A phenylalanine on one helix of the target, thymidine kinase from Clostridium sp., offers a greasy ring in a site otherwise rich in charged side chains. The binder set against it is a helical minibinder of 64 residues.

Target sequence: MSKIFFKTGVMGSGKTFDLLRVIYNYKEKGLNTLVYKPRLDTRDGVDKCVISTRANLEDAEAKWIPDDLYLEVLKDIGEVEPDAIIVDESQFLTKSQIDIFQKICYNYNIPVIFYGLKTTFQGELFEGSKRILEICDDVEEFKSMCHCGKVARQNVRLVNGKMVTDGEIVSVGGNEMYTAVCNHCFVKRRVM

Starting binder: DKEEILRELYENFHGELDTEEDKNFIYYLLKKNGLVENESKEDALDYFYRLLDGYRDYYRDFFR

Modelled complex:
Amino acid sequence: MSKIFFKTGVMGSGKTFDLLRVIYNYKEKGLNTLVYKPRLDTRDGVDKCVISTRANLEDAEAKWIPDDLYLEVLKDIGEVEPDAIIVDESQFLTKSQIDIFQKICYNYNIPVIFYGLKTTFQGELFEGSKRILEICDDVEEFKSMCHCGKVARQNVRLVNGKMVTDGEIVSVGGNEMYTAVCNHCFVKRRVM
Amino acid sequence: DKEEILRELYENFHGELDTEEDKNFIYYLLKKNGLVENESKEDALDYFYRLLDGYRDYYRDFFR
Repeated sequence: MSKIFFKTGVMGSGKTFDLLRVIYNYKEKGLNTLVYKPRLDTRDGVDKCVISTRANLEDAEAKWIPDDLYLEVLKDIGEVEPDAIIVDESQFLTKSQIDIFQKICYNYNIPVIFYGLKTTFQGELFEGSKRILEICDDVEEFKSMCHCGKVARQNVRLVNGKMVTDGEIVSVGGNEMYTAVCNHCFVKRRVM
Repeated sequence: DKEEILRELYENFHGELDTEEDKNFIYYLLKKNGLVENESKEDALDYFYRLLDGYRDYYRDFFR
């Protein structure tokens, strides 16, 4: 029976590296993966869907999450014959989209691996991450280190070296810096 | 550039190279990024292990 996995961690914790490693390992076994990523930037000129590490150590082509998710994923399954479905940035999916992947997993016996963040910069669950946690069969959390030496649990947005909670949850580009801190430093607003 | 790529590789590798899959992936990444050229898989991985041992002494207690 195929399972639904959630692989989560703070920014910079190795989620993307693990995702690309999984794709590589399937390919080396002669197996196929079907990889999705939600579209966050709708401006013209961003048509190529790529998942890449920060320093571009490795990358892979993916598909944008389509508007008609159920029918288009079934079409893709027929064309690719995937042995696994991988969804990056899954925190940005709606409950309905996640339920569709669950239905596909069970009805077609294809494992689904969700990668994404758990909590927003406000320390609250993303809608998608909340739903995945409710329905998944397995959760793996990638660890990263807070500046204080404890395990980082929260992503924080820094402006001029100070932790801020203002602004949109979904942000593309800009002059912000991001880091991850433990829960103690998050509550105390400490970044050094 | 190559230093940034190498740092990213070290920071993301948290396990041992126990399986041929992981060895093949690391060797592939070393070649893809120009960190090795004509070295055999064995020699390239030995080189990576030496660099990794130095790097892991810094991080070992955090990831346990």

That ring is the target's Phe17, and the binder's Leu9, Phe25 and Leu29 all touch it at the start. Each candidate carries mutations to the parent, the best binder so far, and is compared with it. All structures here are computed, and each outcome is a calculated assessment of the interface rather than a measurement.

## Candidate 1: position 21

Mutating glutamate 21 to aspartate leaves predicted affinity about the same. The shorter acid, on the binder's second helix, still forms a salt bridge with the target's Lys29 and touches its Asn25, so either length seems to serve. The parent stays.

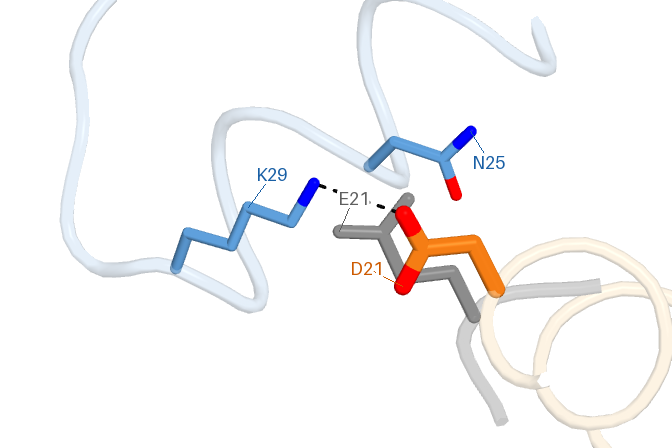
Glutamate 21 to aspartate beside target Asn25 and Lys29, with the old side chain gray, the new one orange and target residues blue. In every panel, a dashed line is a polar contact in that particular model; a bond that most other predictions lack is treated as absent in the text.

## Candidate 2: positions 5, 11 and 12

With isoleucine 5 to valine, glutamate 11 to glutamine and asparagine 12 to glutamate, the first helix is remodelled and the design is predicted to bind better. Val5 settles against the target's Arg54, Ala55 and Leu57, where isoleucine only grazed the last two. Gln11 gives up a salt bridge to target Arg54, but Glu12 makes one, leaving target Phe17, and the binder's Glu8 pairs with the arginine too. Closer packing and better-placed charge may both contribute. All three mutations pass into the new parent.

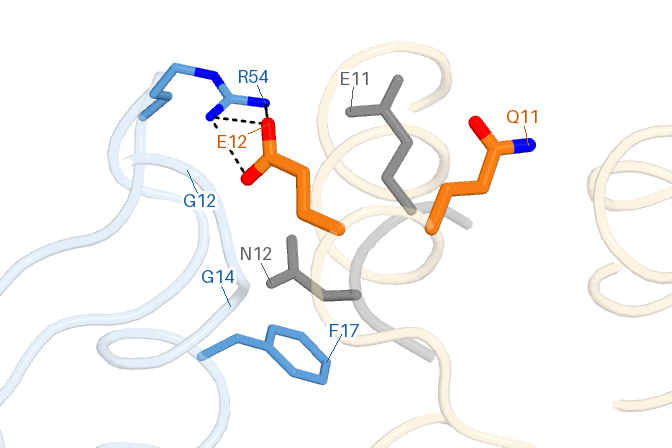
Asparagine 12 to glutamate and glutamate 11 to glutamine, with target Gly12, Gly14, Phe17 and Arg54.

## Candidate 3: position 33

Predicted affinity decreases sharply on mutating asparagine 33 to histidine. Like the amide, the ring touches target Leu57 and hydrogen-bonds to its backbone, so local contacts do not explain the result. Farther off, the binder's Val5 loses target Arg54 and Ala55, hinting at a shifted fit.

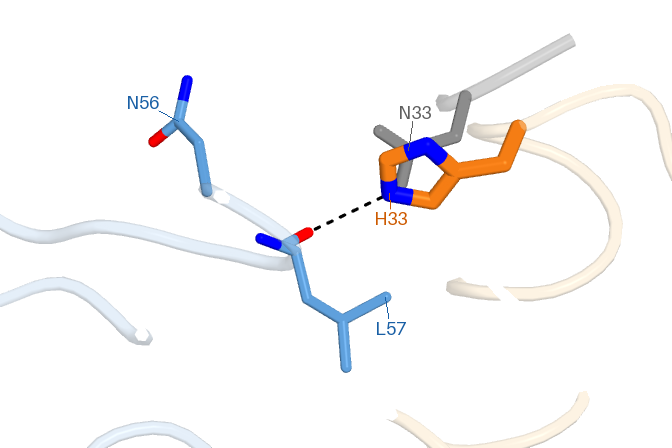
Asparagine 33 to histidine near target Asn56 and Leu57.

## Candidate 4: position 5

Valine 5 to tyrosine is predicted to weaken binding greatly. Tyrosine still reaches the target's Ala55 and Leu57 but no longer its Arg54. A compact side chain probably fits this loop better than a large ring, and Val5 is kept.

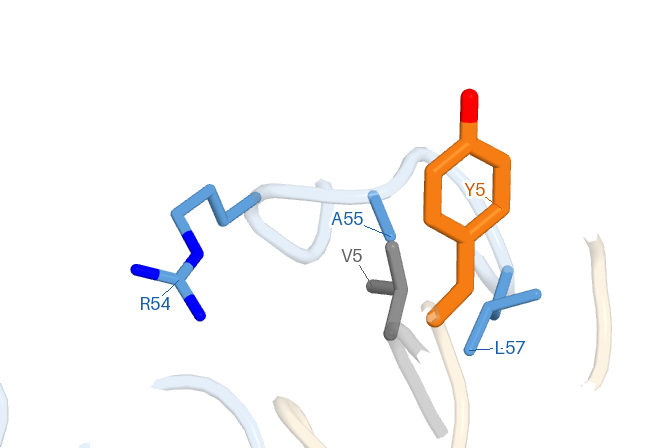
Valine 5 to tyrosine against target Arg54, Ala55 and Leu57.

## Candidate 5: positions 13 and 28

This candidate combines phenylalanine 13 to tyrosine with tyrosine 28 to histidine, and its predicted affinity is higher. At the end of the first helix, Tyr13 retains contact with the target's Phe17 and Phe142 and adds hydrogen bonds to its Asp18 and Arg21, which phenylalanine could only touch. On the second helix, His28 preserves the contact with target Tyr24 and the hydrogen bond to target Glu58. The new hydroxyl is a plausible source of the gain, though neither mutation is tested alone. Both are carried forward.

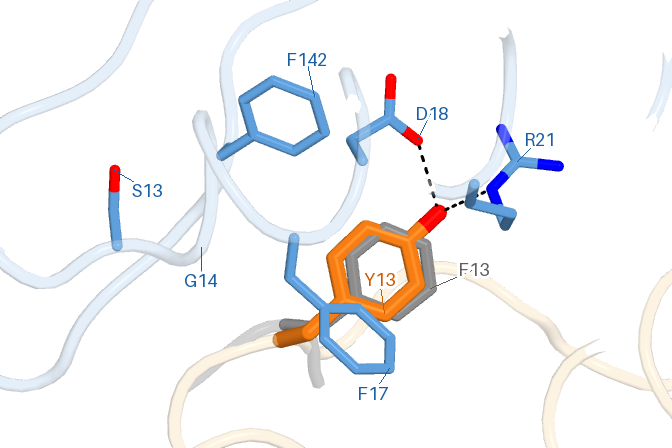
Phenylalanine 13 to tyrosine among target Gly14, Phe17, Asp18, Arg21 and Phe142.

## Candidate 6: position 33

Asparagine 33 to tryptophan makes the design far less likely to bind, by the model. No reliable placement emerges, so the new contacts are unknown. With both histidine and tryptophan faring badly, the space by target Leu57 may suit only a small side chain.

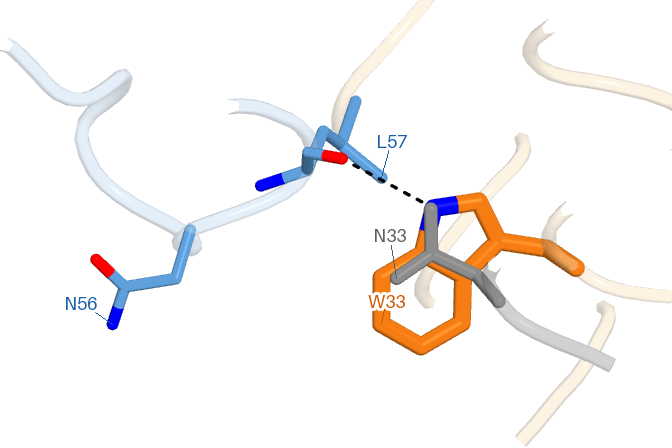
Asparagine 33 to tryptophan near target Asn56 and Leu57.

## Candidate 7: positions 12, 17 and 62

Together, glutamate 12 to glutamine, leucine 17 to alanine and phenylalanine 62 to methionine give a much lower predicted affinity, and the binder's position becomes uncertain. In the parent, these residues meet the target's Arg54, Phe17 and Met145, respectively. Removing a charge, a branched hydrocarbon and a ring could each be costly.

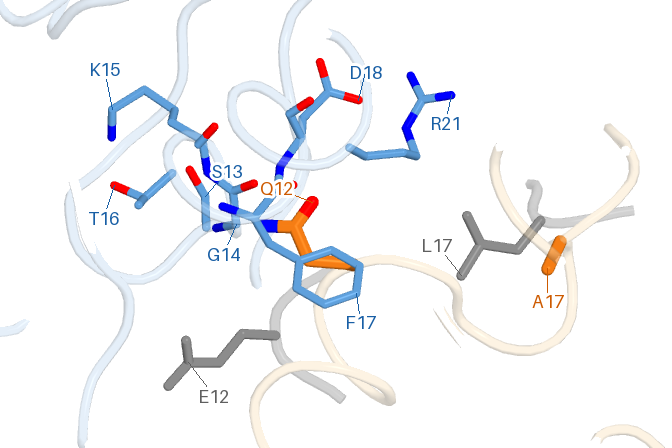
Glutamate 12 to glutamine and leucine 17 to alanine, laid onto the parent's pose, near target Gly14, Phe17, Asp18 and Arg21.

## Candidate 8: positions 29 and 58

The binder is predicted to bind far worse with leucine 29 to tyrosine and tyrosine 58 to tryptophan, and it cannot be placed with confidence. Its Leu29 lies against the target's Phe17 and Glu58, where a ring might be crowded. Its Tyr58, on the fourth helix, has no stable target contact in this parent, but could still share the blame.

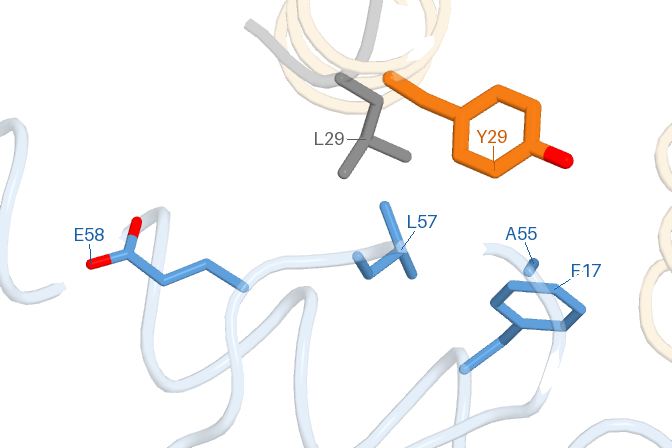
Leucine 29 to tyrosine beside target Phe17, Ala55, Leu57 and Glu58.

## Candidate 9: positions 5, 25 and 26

For valine 5 to leucine, phenylalanine 25 to arginine and isoleucine 26 to valine, predicted affinity decreases steeply, with no dependable arrangement of the complex. The parent's Val5 fits the loop around target Ala55, while Ile26 only brushes target Phe17. Its Phe25 spans the target's Phe17, Leu20, Arg21, Tyr24 and Glu58, which makes losing that ring the leading suspect.

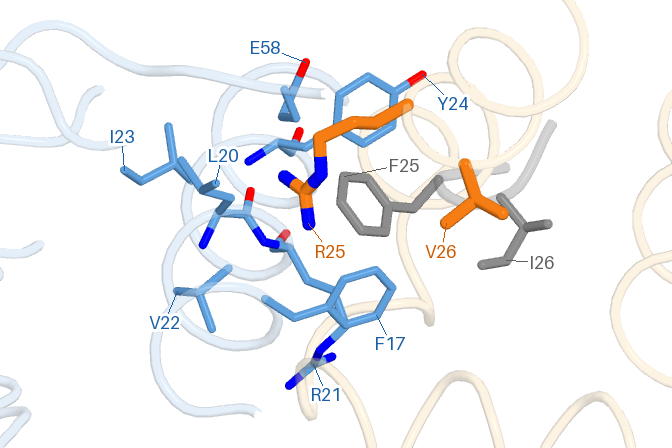
Phenylalanine 25 to arginine and isoleucine 26 to valine, laid onto the parent's pose, with target Phe17, Leu20, Arg21, Tyr24 and Glu58.

## Candidate 10: positions 12, 13 and 28

Glutamate 12 to asparagine, tyrosine 13 to phenylalanine and histidine 28 to tyrosine restore three starting residues, and predicted affinity is far lower. Asn12 trades the salt bridge with target Arg54 for a touch on target Phe17, and Phe13 holds no lasting contact. Tyr28 keeps its target partners, Tyr24 and Glu58, so the damage appears to lie mainly along the first helix.

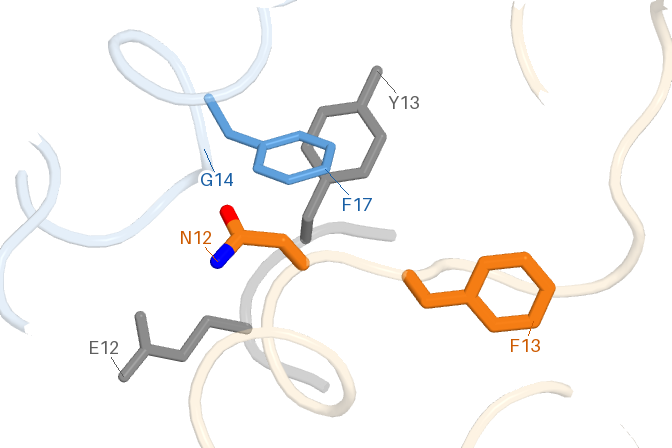
Tyrosine 13 to phenylalanine and glutamate 12 to asparagine, with the parent laid onto the new pose, near target Gly14 and Phe17.

## Candidate 11: position 6

Leucine 6 to isoleucine is predicted to weaken binding severely. Leu6 rests against target Leu57, a contact its isomer loses, and the binder's Lys2, Val5 and Leu9 shed contacts too. Isoleucine branches closer to the backbone, so shape seems to matter here as well as hydrophobicity.

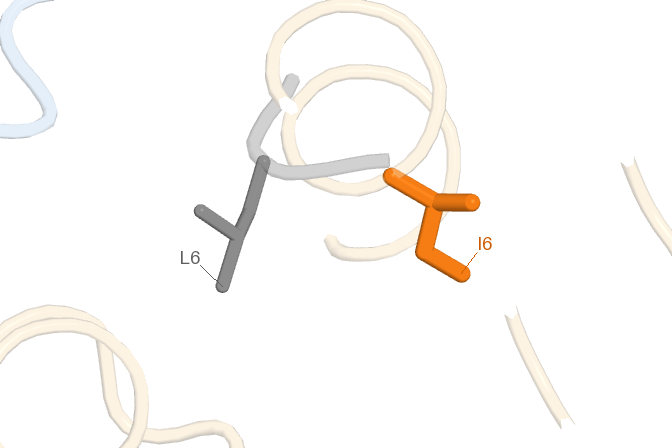
Leucine 6 to isoleucine, with the parent laid onto the new pose and no target residue close enough to draw.

## Candidate 12: position 22

When aspartate 22 is mutated to glutamate, predicted affinity increases. Asp22 forms a salt bridge with target Arg21 and a hydrogen bond with target Asn25, whereas Glu22 only skims the arginine, so its own contacts do not account for the gain. The benefit may be indirect: the binder's Tyr10 now reaches target Phe17, and the backbone of its Glu21 hydrogen-bonds to target Asn25. This candidate becomes the parent.

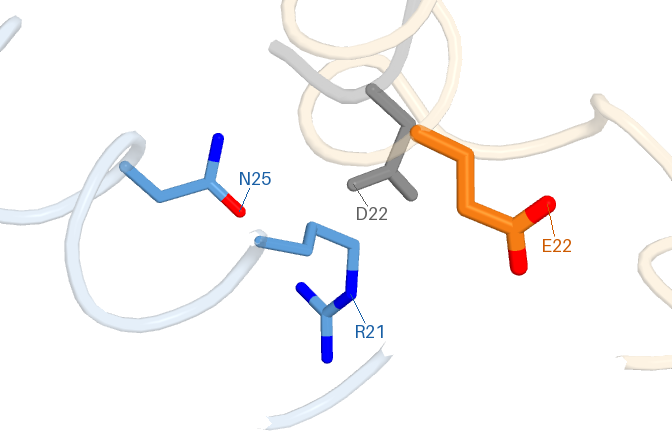
Aspartate 22 to glutamate beside target Arg21 and Asn25.

## Candidate 13: position 25

With phenylalanine 25 to tyrosine, the design is much less likely to bind, by the model. The ring keeps the target's Phe17, Leu20, Arg21 and Tyr24 but loses Glu58, and binder Tyr13 parts from target Phe142. The added hydroxyl finds no hydrogen bond to the target, which may make it costly to accommodate.

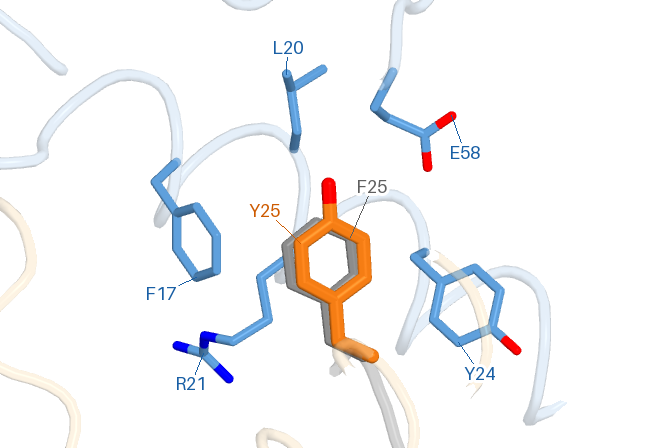
Phenylalanine 25 to tyrosine among target Phe17, Leu20, Arg21, Tyr24 and Glu58.

## Candidate 14: positions 13 and 21

Pairing tyrosine 13 to lysine with glutamate 21 to tyrosine is predicted to weaken binding drastically, and leaves the docking unresolved. Lysine cannot copy the ring that meets target Phe17 and Phe142, and tyrosine cannot form the salt bridge with target Lys29. Either loss could be responsible.

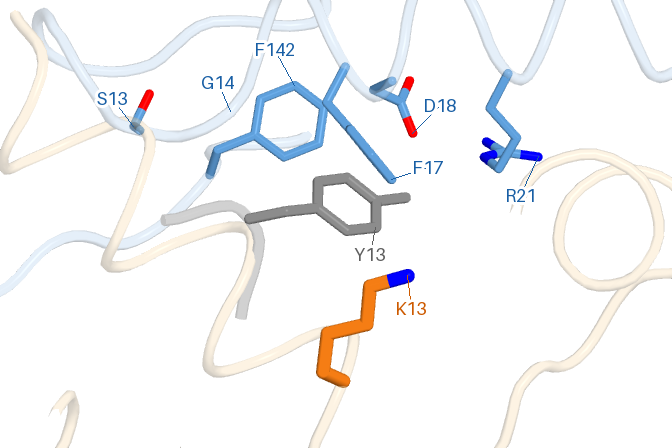
Tyrosine 13 to lysine, laid onto the parent's pose, among target Phe17, Asp18, Arg21 and Phe142.

## Candidate 15: position 25

On its own, phenylalanine 25 to arginine gives a far lower predicted affinity and no trustworthy pose. This mutation from candidate 9 is therefore enough to disrupt the modelled complex. A positive charge is probably ill suited to a hydrophobic patch bordered by target Arg21.

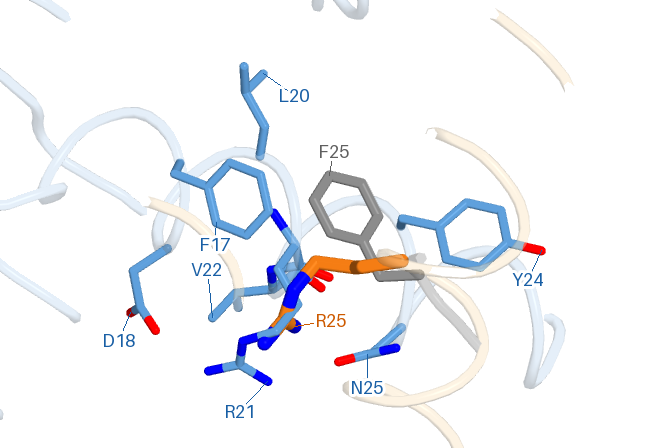
Phenylalanine 25 to arginine, laid onto the parent's pose, near target Phe17, Leu20, Arg21 and Tyr24.

## Candidate 16: positions 14 and 28

Histidine 14 to proline and histidine 28 to tyrosine yield a design predicted to bind much worse. Pro14, in the loop after the first helix, loses the hydrogen bond to the backbone of target Lys143, and neighboring Tyr13 slips off target Gly14 and Phe17. Tyr28 maintains the contacts with target Tyr24 and Glu58. A loop distorted by rigid proline is the likelier cause, though it is not isolated.

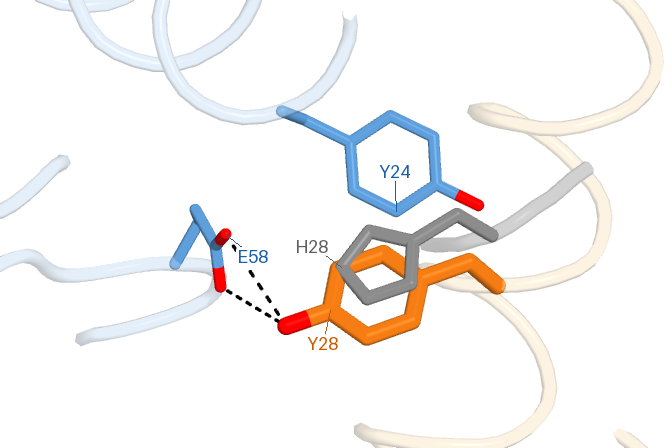
Histidine 28 to tyrosine beside target Tyr24 and Glu58.

## Candidate 17: positions 12, 21 and 32

Predicted affinity decreases heavily with glutamate 12 to lysine, glutamate 21 to glycine and lysine 32 to arginine, and no convincing complex forms. The parent's residues make salt bridges to the target's Arg54, Lys29 and Glu58, respectively. Reversing the first charge and deleting the second look more disruptive than exchanging one base for another.

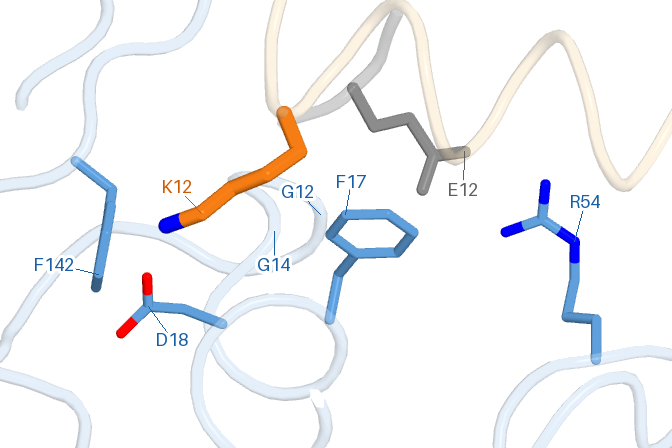
Glutamate 12 to lysine, laid onto the parent's pose, near target Gly12, Phe17, Asp18 and Arg54.

## Candidate 18: positions 6, 12 and 25

The combination of leucine 6 to isoleucine, glutamate 12 to phenylalanine and phenylalanine 25 to tryptophan is predicted to bind far worse. Ile6 again misses target Leu57, and Phe12 abandons target Arg54 for its Ser13, Gly14 and Phe17. Trp25 keeps the same partners as phenylalanine. Since Ile6 alone is very damaging in candidate 11, this says little about tryptophan.

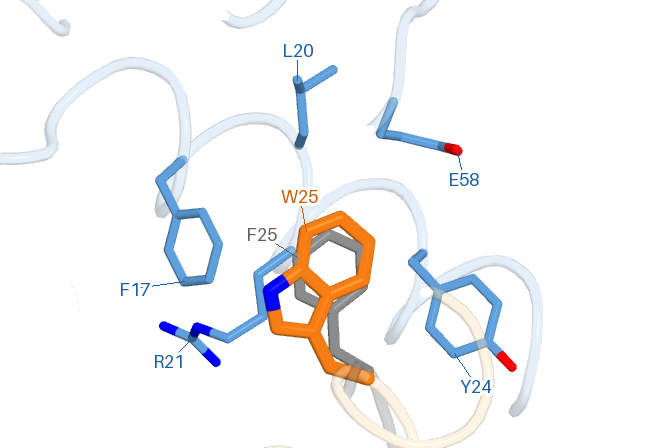
Phenylalanine 25 to tryptophan among target Phe17, Leu20, Arg21, Tyr24 and Glu58.

## What the target wants

The best design is candidate 12, with a confidently modelled interface and a predicted affinity far higher than the start. It carries Val5, Gln11, Glu12, Tyr13, Glu22 and His28.

Final binder: DKEEVLRELYQEYHGELDTEEEKNFIYHLLKKNGLVENESKEDALDYFYRLLDGYRDYYRDFFR

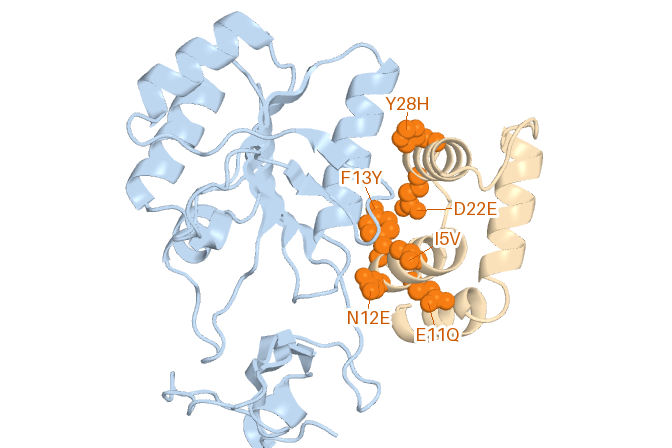
The final complex, target pale blue and binder pale orange, with side chains that differ from the start as orange spheres.

The predictions favor a hydrophobic center around target Phe17, built from the binder's Leu9, Phe25 and Leu29, with Tyr13 adding both a ring and hydrogen bonds to target Asp18 and Arg21. The loop holding target Leu57 prefers the binder's modestly sized Val5, Leu6 and Asn33. At the rim, binder acids at 8 and 12 face target Arg54, an acid at 21 faces target Lys29, and Lys32 and His28 meet target Glu58. Glutamate is favored over aspartate at binder position 22. The binder's Phe62 and Phe63 cover the target around Met145 and Val151, though neither is tested alone.

The predictions argue against rings at binder positions 5 and 33, isoleucine at 6, and a hydroxyl or positive charge at 25. Less firmly, because the evidence comes from combined mutations, they also discourage proline at 14 and giving up Glu12 or Tyr13.